The target is a DUF1885 family protein from Paenibacillus, and the sequence used here may represent a single domain.

Target sequence: MSQNAYIRLVKSSAAPEGVTLSDLEQSLHAYQDAVRRTGSQLDWEYENAAFPYTIEPVTPPSEKEPSWLYLRGRESRYRHIALSAIPADTGSEDSCPIVQIALPDGATHGDKSKANELSRFIARSLKAELQLFNGRIMYYNPRK

Its binding site is largely helical, with a hydrophobic patch and a more polar, arginine-rich region. Design begins from a helical minibinder of 72 residues.

Starting binder: SLSERVEEAEELFSSEPFQDLKENFLEQAESLFKKAKSGEEISRDELENLFFQAEFLFRFQIRIAEKLARSQ

This is the structural model for those sequences.
């Protein structure tokens, strides 16, 4: 059964106008760089354990450009995660851009653990509101 | 120097990657504890993932400790 986490880019966030799919891919590369630096400090190939996916941009047949990212698992514990950037609704002032992190059908509990970690990393870097898979809301945006 | 290695180890323990792993592990452990208390079924895959996360955190700590170890 699929589940979703949402990163909401509110007015006080780092990118309140939204992010592109390319920005999302760059965020994943930043995660990989951070874990690679940790691995170097610890003399450990930590990146392979911390990010066991390949990043595959997906272009649906009806579209000309990629519209979402598919993270394909490289070992049996990890199957897949999907990410997308969704713009704010036009005509609604209460709407904000979001980053959606999805656990597609067949996702493992390992995928959920990694999706939580990625969600926190991306939301923190964007100073955003994060709605986790269990419905809890984490605030990384400045308040007041 | 030894004092520099200790300071770097403390930074690693306080780092966001380590804290995120610890928080994720504790949340999973709390979820499993709630299921056990309520009688809800716990899957083998869920339990195995918790043990894997515990092992991963332990390995992280061991690598930091090795960094502190004196080398001759």
């Amino acid at each position: 059964m699929s589940q979703n986490a949402y990163i909401r880019l509110v007015k006080s966030s780092a990118a309140p106008e939204g992010v592109t799919l390319s920005d999302l891919e760059q965020s994943l590369h930043a995660y990989q760089d951070a874990v690679r630096r940790t691995g170097s400090q610890l003399d450990w190939e930590y990146e392979n354990a911390a990010f066991p996916y390949t990043i595959e941009p997906v272009t649906p047949p009806s579209e000309k450009e990629p519209s979402w990212l598919y993270l394909r698992g490289r070992e049996s514990r990890y199957r897949h995660i999907a990410l997308s950037a969704i713009p704010a609704d036009t005509g609604s002032e209460d709407s904000c851009p979001i980053v959606q992190i999805a656990l597609p059908d067949g996702a493992t509990h390992g995928d959920k653990s990694k999706a939580n970690e990625l969600s926190r990393f991306i939301a923190r870097s964007l100073k955003a509101e994060l709605q986790l898979f269990n419905g809890r809301i984490m605030y990384y945006n400045p308040r007041k | 120097s030894l004092s520099e290695r200790v300071e770097e180890a403390e930074e690693l323990f306080s780092s966001e990657p380590f804290q995120d792993l610890k928080e994720n592990f504790l949340e999973q452990a709390e979820s499993l504890f709630k299921k056990a208390k309520s009688g809800e079924e716990i899957s083998r895959d869920e339990l195995e993932n918790l043990f894997f996360q515990a092992e991963f955190l332990f390995r992280f700590q061991i690598r930091i400790a090795e960094k502190l170890a004196r080398s001759q």

The binder's third helix runs from target His109 and Ser113 to the patch formed by Leu42, Trp44 and Tyr46. Its second helix presents acidic side chains to target Arg120 and Arg124. Nothing here has been measured: all structures and effects on binding are computed predictions. Each candidate is compared with the baseline, the best design up to that point.

## Candidate 1: E46Y and F60A

Carrying E46Y and F60A, the binder is predicted to bind worse than the baseline. Binder Glu46 originally rests against target His109, while Phe60 lies among target Thr38, Leu42, Trp44 and Tyr46. The candidate cannot be placed reliably on the target. Alanine may leave a hollow at the patch, but the tyrosine could also be responsible.

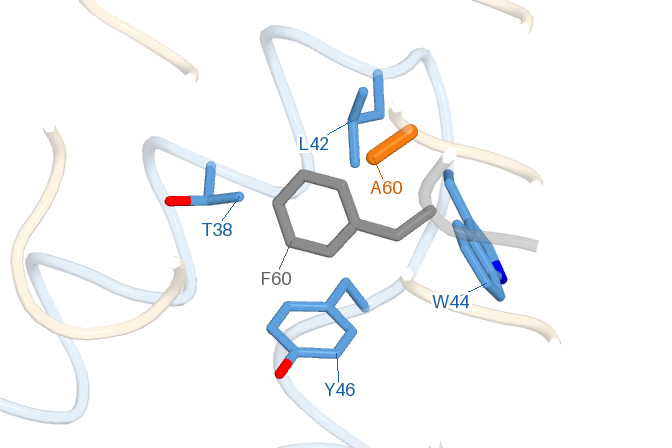
F60A is shown with the old side chain in gray, the new one in orange, and target Thr38, Leu42, Trp44 and Tyr46 in blue. Here and below, any dashes link polar atoms that lie close in one sampled model; the description keeps to bonds found in a majority of the models.

## Candidate 2: P17L and F52H

As long as P17L and F52H are included, the binder is expected to outbind the baseline. In the second helix, Pro17 only grazes target Thr38 and Tyr46, whereas leucine packs against target Val35. In the third, His52 keeps the phenylalanine's contact with target Arg77 and adds a hydrogen bond to Tyr78. Either the hydrophobic packing or the polar ring could explain the gain. Both substitutions enter the baseline.

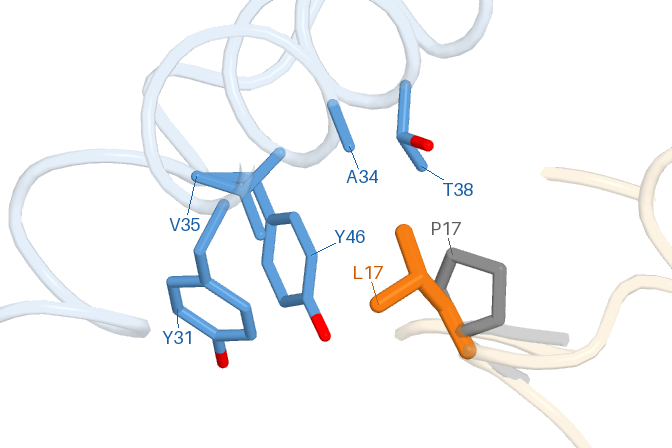
P17L is shown with target Tyr31, Ala34, Val35, Thr38 and Tyr46.

## Candidate 3: D20W and N49Y

On the model's reading, D20W with N49Y is a large loss for binding. Binder Asp20 forms a salt bridge with target Arg124, and binder Asn49 hydrogen-bonds to target Ser113 and the His109 backbone. Bulky aromatics probably cannot reproduce these compact polar interactions, though no dependable structure emerges to confirm this.

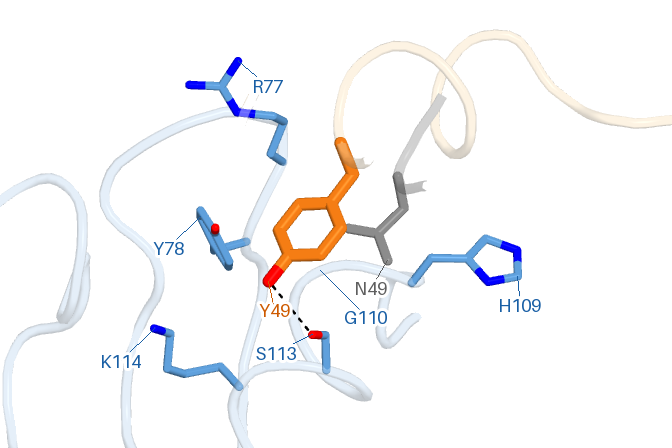
N49Y is shown near target Arg77, Tyr78, His109 and Ser113.

## Candidate 4: N49I

After N49I, the predicted affinity for the target is lower. Isoleucine is close to asparagine in size, but its side chain cannot hydrogen-bond to target His109 or Ser113. The bound arrangement is uncertain, yet this single substitution suggests that the amide matters.

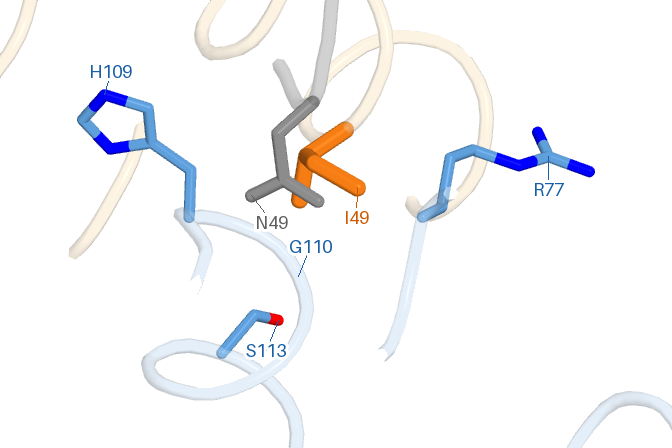
N49I is shown with target Arg77, His109, Gly110 and Ser113.

## Candidate 5: E23Y and N49H

With E23Y and N49H installed, the design is predicted to be an inferior binder. Tyr23, in the second helix, still leans on target Arg120 but lacks the glutamate's salt bridge. Binder His49 touches target His109 and Gly110 and keeps the hydrogen bond to Ser113, while losing that to the His109 backbone. Binder Asp45 also loses its hold on His109. Packing appears to be a poor exchange for these polar bonds.

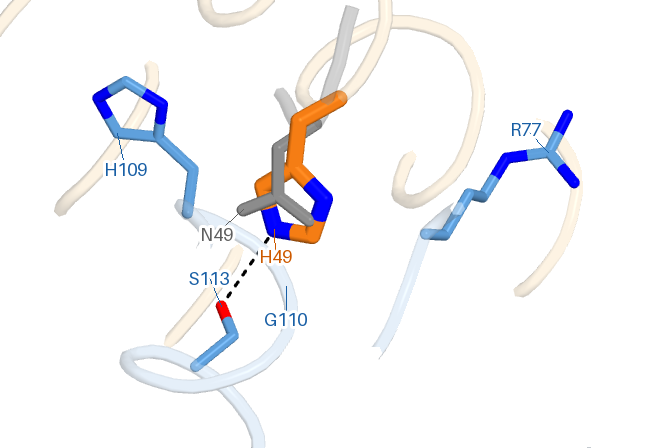
N49H is shown with target Arg77, His109, Gly110 and Ser113.

## Candidate 6: N49H and R63K

Carrying N49H and R63K, the binder has weaker computed binding than the baseline. Binder His49 now sits against target His109, Gly110 and Ser113 without the asparagine's hydrogen bonds. Farther along the third helix, Lys63 retains the arginine's contact with target Leu42 and adds Trp44. The histidine is the likelier liability, since every replacement of Asn49 so far accompanies a loss.

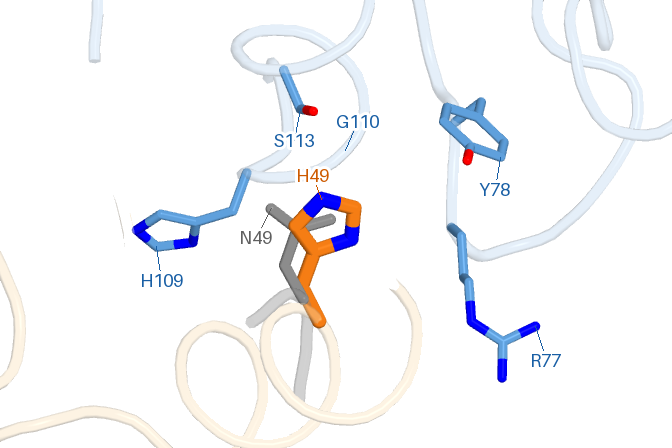
N49H is shown near target Tyr78, His109, Gly110 and Ser113.

## Candidate 7: D45R and K67A

As long as D45R and K67A are present, the binder is expected to fall far short of the baseline. These positions lie toward opposite ends of the third helix, where Asp45 hydrogen-bonds to the side chain and backbone of target His109, and Lys67 to the backbone of target Gln41. The candidate has no well-defined bound position, perhaps because both ends lose their attachment together.

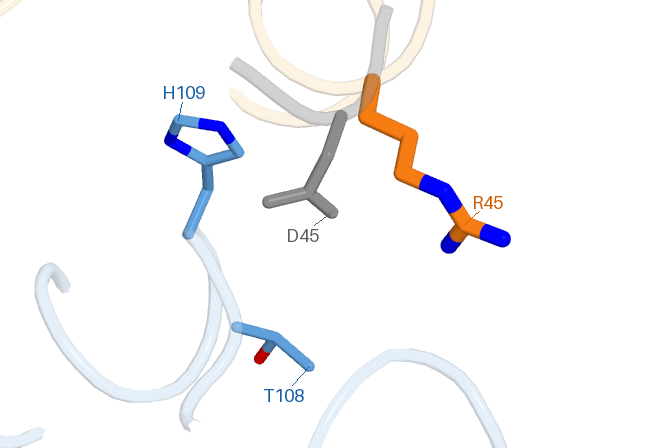
D45R is shown beside target Thr108 and His109.

## Candidate 8: E16N and R63K

By prediction, E16N with R63K is a gain for binding. Binder Asn16 stays against target Arg124 but gives up the glutamate's salt bridge, while binder Lys63 again reaches target Trp44 as well as Leu42. Lysine's flexible methylene chain may fit well against these hydrophobic groups, although neither substitution is tested alone. Both are carried forward.

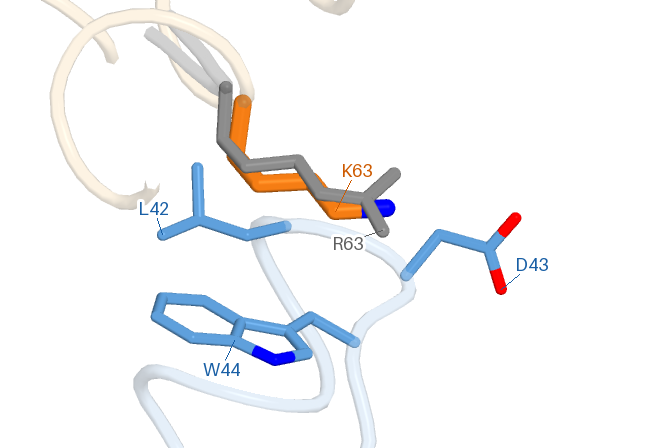
R63K is shown with target Leu42, Asp43 and Trp44.

## Candidate 9: L12R and R59Y

After L12R and R59Y, the modelled affinity is lower. Leu12, in the first helix, contacts target Gln41 and Leu42, whereas arginine finds no lasting partner. Binder Tyr59 lies against target Trp44, as Arg59 does in the baseline. Binder Phe13 and Gln28 pick up contacts with target Leu42 and Ser113, respectively, but these apparently fail to offset the loss of leucine's packing and of the bond from His52 to target Tyr78.

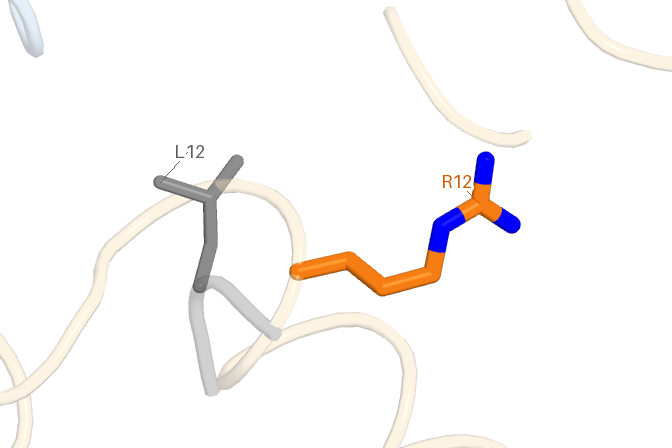
L12R is shown with the old binder superimposed on the new pose and no target residue near enough to draw.

## Candidate 10: K63I and I64L

With K63I and I64L installed, the design is expected to prove a far inferior binder. Binder Leu64 meets target Leu42 more fully than the isoleucine it replaces, but binder positions 60 and 63 both lose target Trp44. More distant contacts with target Ala34 and Tyr78 also disappear. A shorter, branched side chain at 63 may disturb how the helix sits, despite being more hydrophobic.

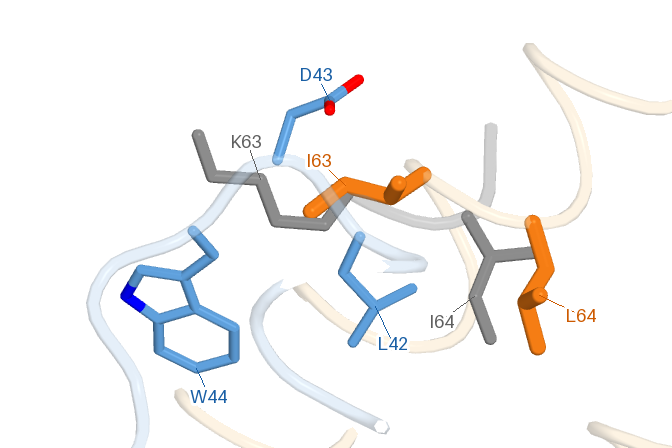
K63I and I64L are shown with target Leu42, Asp43 and Trp44.

## Candidate 11: L12F

Carrying L12F, the binder is predicted to bind less well than the baseline. The ring contacts target Thr38 in place of leucine's partners, Gln41 and Leu42. Arginine also abandons those partners, so leucine's shape probably matters along with its hydrophobicity.

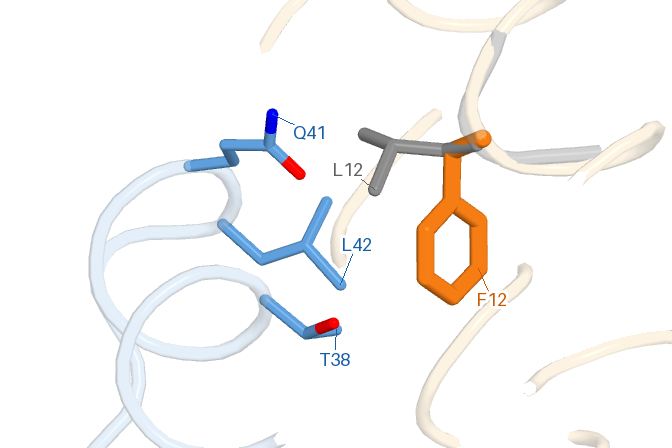
L12F is shown with target Thr38, Gln41 and Leu42.

## Candidate 12: E23D

When E23D is included, the binder is expected to track the baseline closely. The shorter acid keeps the salt bridge to target Arg120 but no longer packs against it or pairs with Arg136. Binder Asn24 also loses a hydrogen bond to target Asn116. Preserving the charge pair with Arg120 may be sufficient, and the baseline keeps Glu23.

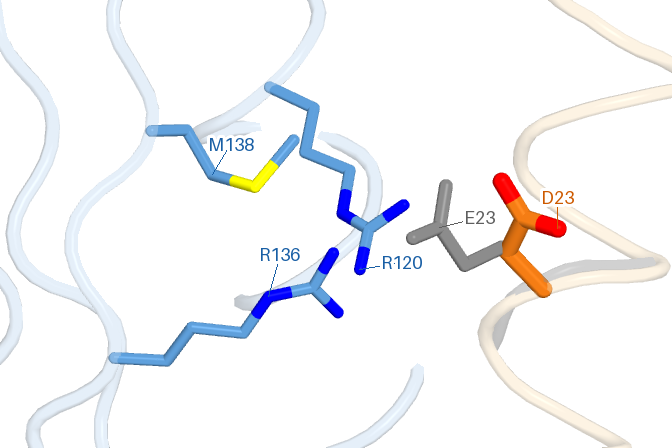
E23D is shown with target Arg120, Arg136 and Met138.

## Candidate 13: E27R

As modelled, E27R makes little difference to binding. Binder Glu27 pairs with target Arg120, whereas arginine lies against target Arg136 despite their like charges. The hydrogen bond to target Asn116 is again lost. Neighboring acids on the second helix may make Glu27 dispensable, but the substitution is not adopted.

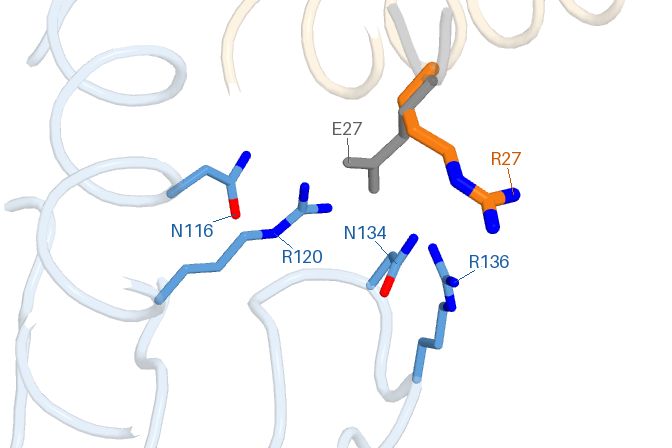
E27R is shown with target Asn116, Arg120, Asn134 and Arg136.

## Candidate 14: E46D and K63E

After E46D and K63E, the predicted affinity is much lower. The first substitution shortens a side chain touching target His109, and the second reverses a charge beside target Leu42 and Trp44. Repulsion from nearby target Asp43 is plausible, but without a trustworthy complex the cause remains unsettled.

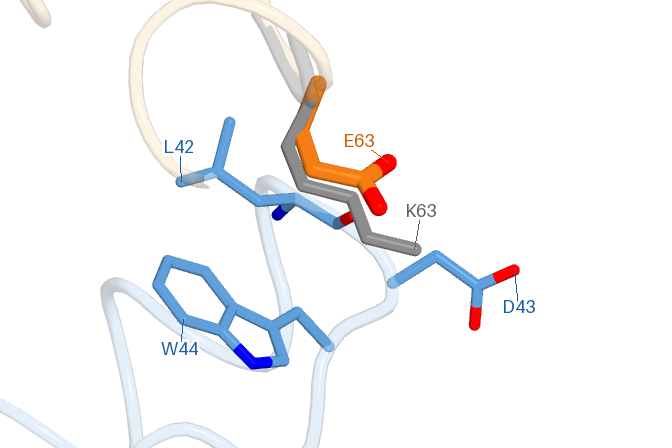
K63E is shown with target Leu42, Asp43 and Trp44.

## Candidate 15: S43E and F60R

With S43E and F60R installed, the design is predicted to be a roughly equivalent binder. In a binder loop, Glu43 hydrogen-bonds to target His109, which serine scarcely reaches, while Asp45 loses its bond to that side chain. Binder Arg60 retains only target Trp44 from the phenylalanine's partners. Elsewhere, binder Leu17 trades target Val35 for Phe121, and binder Gln28 bonds to target Ser113. Gains and losses may cancel, so Phe60 appears replaceable in this setting. The baseline is unchanged.

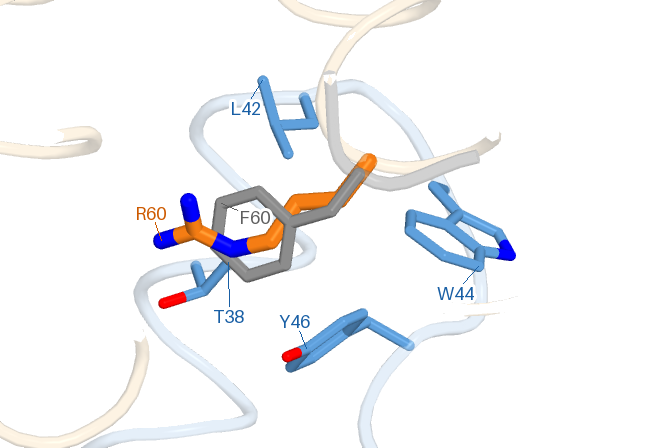
F60R is shown with target Thr38, Leu42, Trp44 and Tyr46.

## Candidate 16: L17W

Carrying L17W, the binder is computed to bind worse than the baseline. Binder Leu17 fits against target Tyr31, Ala34 and Val35. Tryptophan keeps Val35 but turns toward target Thr38 and Tyr46, and binder Phe60 loses its own contact with Tyr46. The large ring may therefore compete with Phe60 for space.

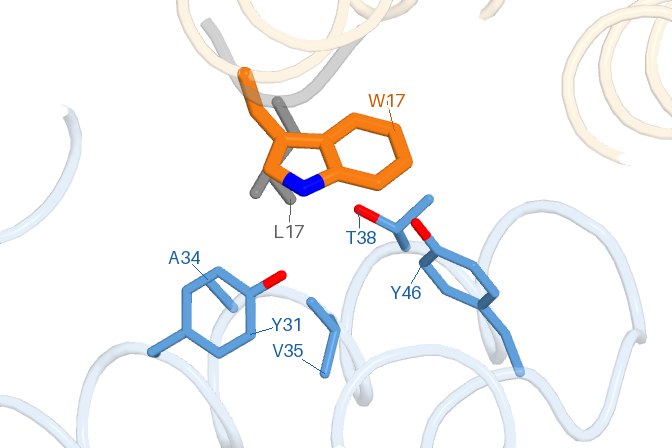
L17W is shown with target Tyr31, Ala34, Val35, Thr38 and Tyr46.

## Candidate 17: F56V

As long as F56V is included, the binder is expected to outbind the baseline by a wide margin. Phe56, midway along the third helix, presses against target Trp44, Tyr46, Ala49 and Ala50, whereas valine only brushes Trp44 and Tyr46. These local contacts do not explain the gain. Elsewhere, binder Asp20 gains a salt bridge to target Arg120 and binder Gln28 bonds to target Ser113, while binder Asn24 loses hydrogen bonds to Ser113 and Asn116. Removing bulk may let the helices settle more favorably. The substitution is kept.

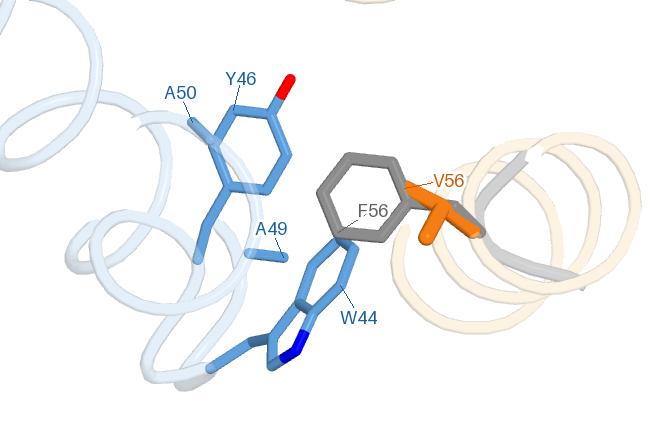
F56V is shown with target Trp44, Tyr46, Ala49 and Ala50.

## What the target asks of a binder

The best design overall is candidate 17, which combines E16N, P17L, F52H, F56V and R63K and is predicted to bind far better than the starting binder.

Final binder: SLSERVEEAEELFSSNLFQDLKENFLEQAESLFKKAKSGEEISRDELENLFHQAEVLFRFQIKIAEKLARSQ

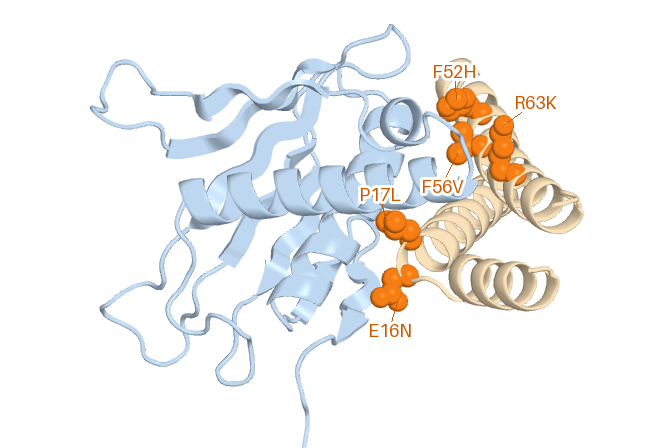
The final complex is shown with the target in pale blue, the binder in pale orange, and the side chains that differ from the start as orange spheres.

Around the hydrophobic patch, the predictions favor side chains of moderate size: leucine at binder position 12 against target Leu42, leucine at 17 against target Tyr31, Ala34 and Val35, and especially valine over phenylalanine at 56. Binder Phe60 covers the patch, although arginine is tolerated alongside S43E. Lysine is the preferred choice at binder position 63, beside target Leu42 and Trp44, on the evidence of paired substitutions.

In the polar region, the predictions favor asparagine at binder position 49, supported by Asp45, to hydrogen-bond around target His109 and Ser113. Binder His52 offers a polar ring to target Arg77 and Tyr78. Acids at binder positions 20 and 23 complement target Arg120 and Arg124, whereas those at 16 and 27 appear dispensable.

The predictions argue against aromatic bulk at binder positions 12, 17 and 56, and against replacing Asn49. With less certainty about the individual causes, they also disfavor isoleucine or glutamate at 63 and removal of the polar contacts made by binder Asp20, Asp45 and Lys67.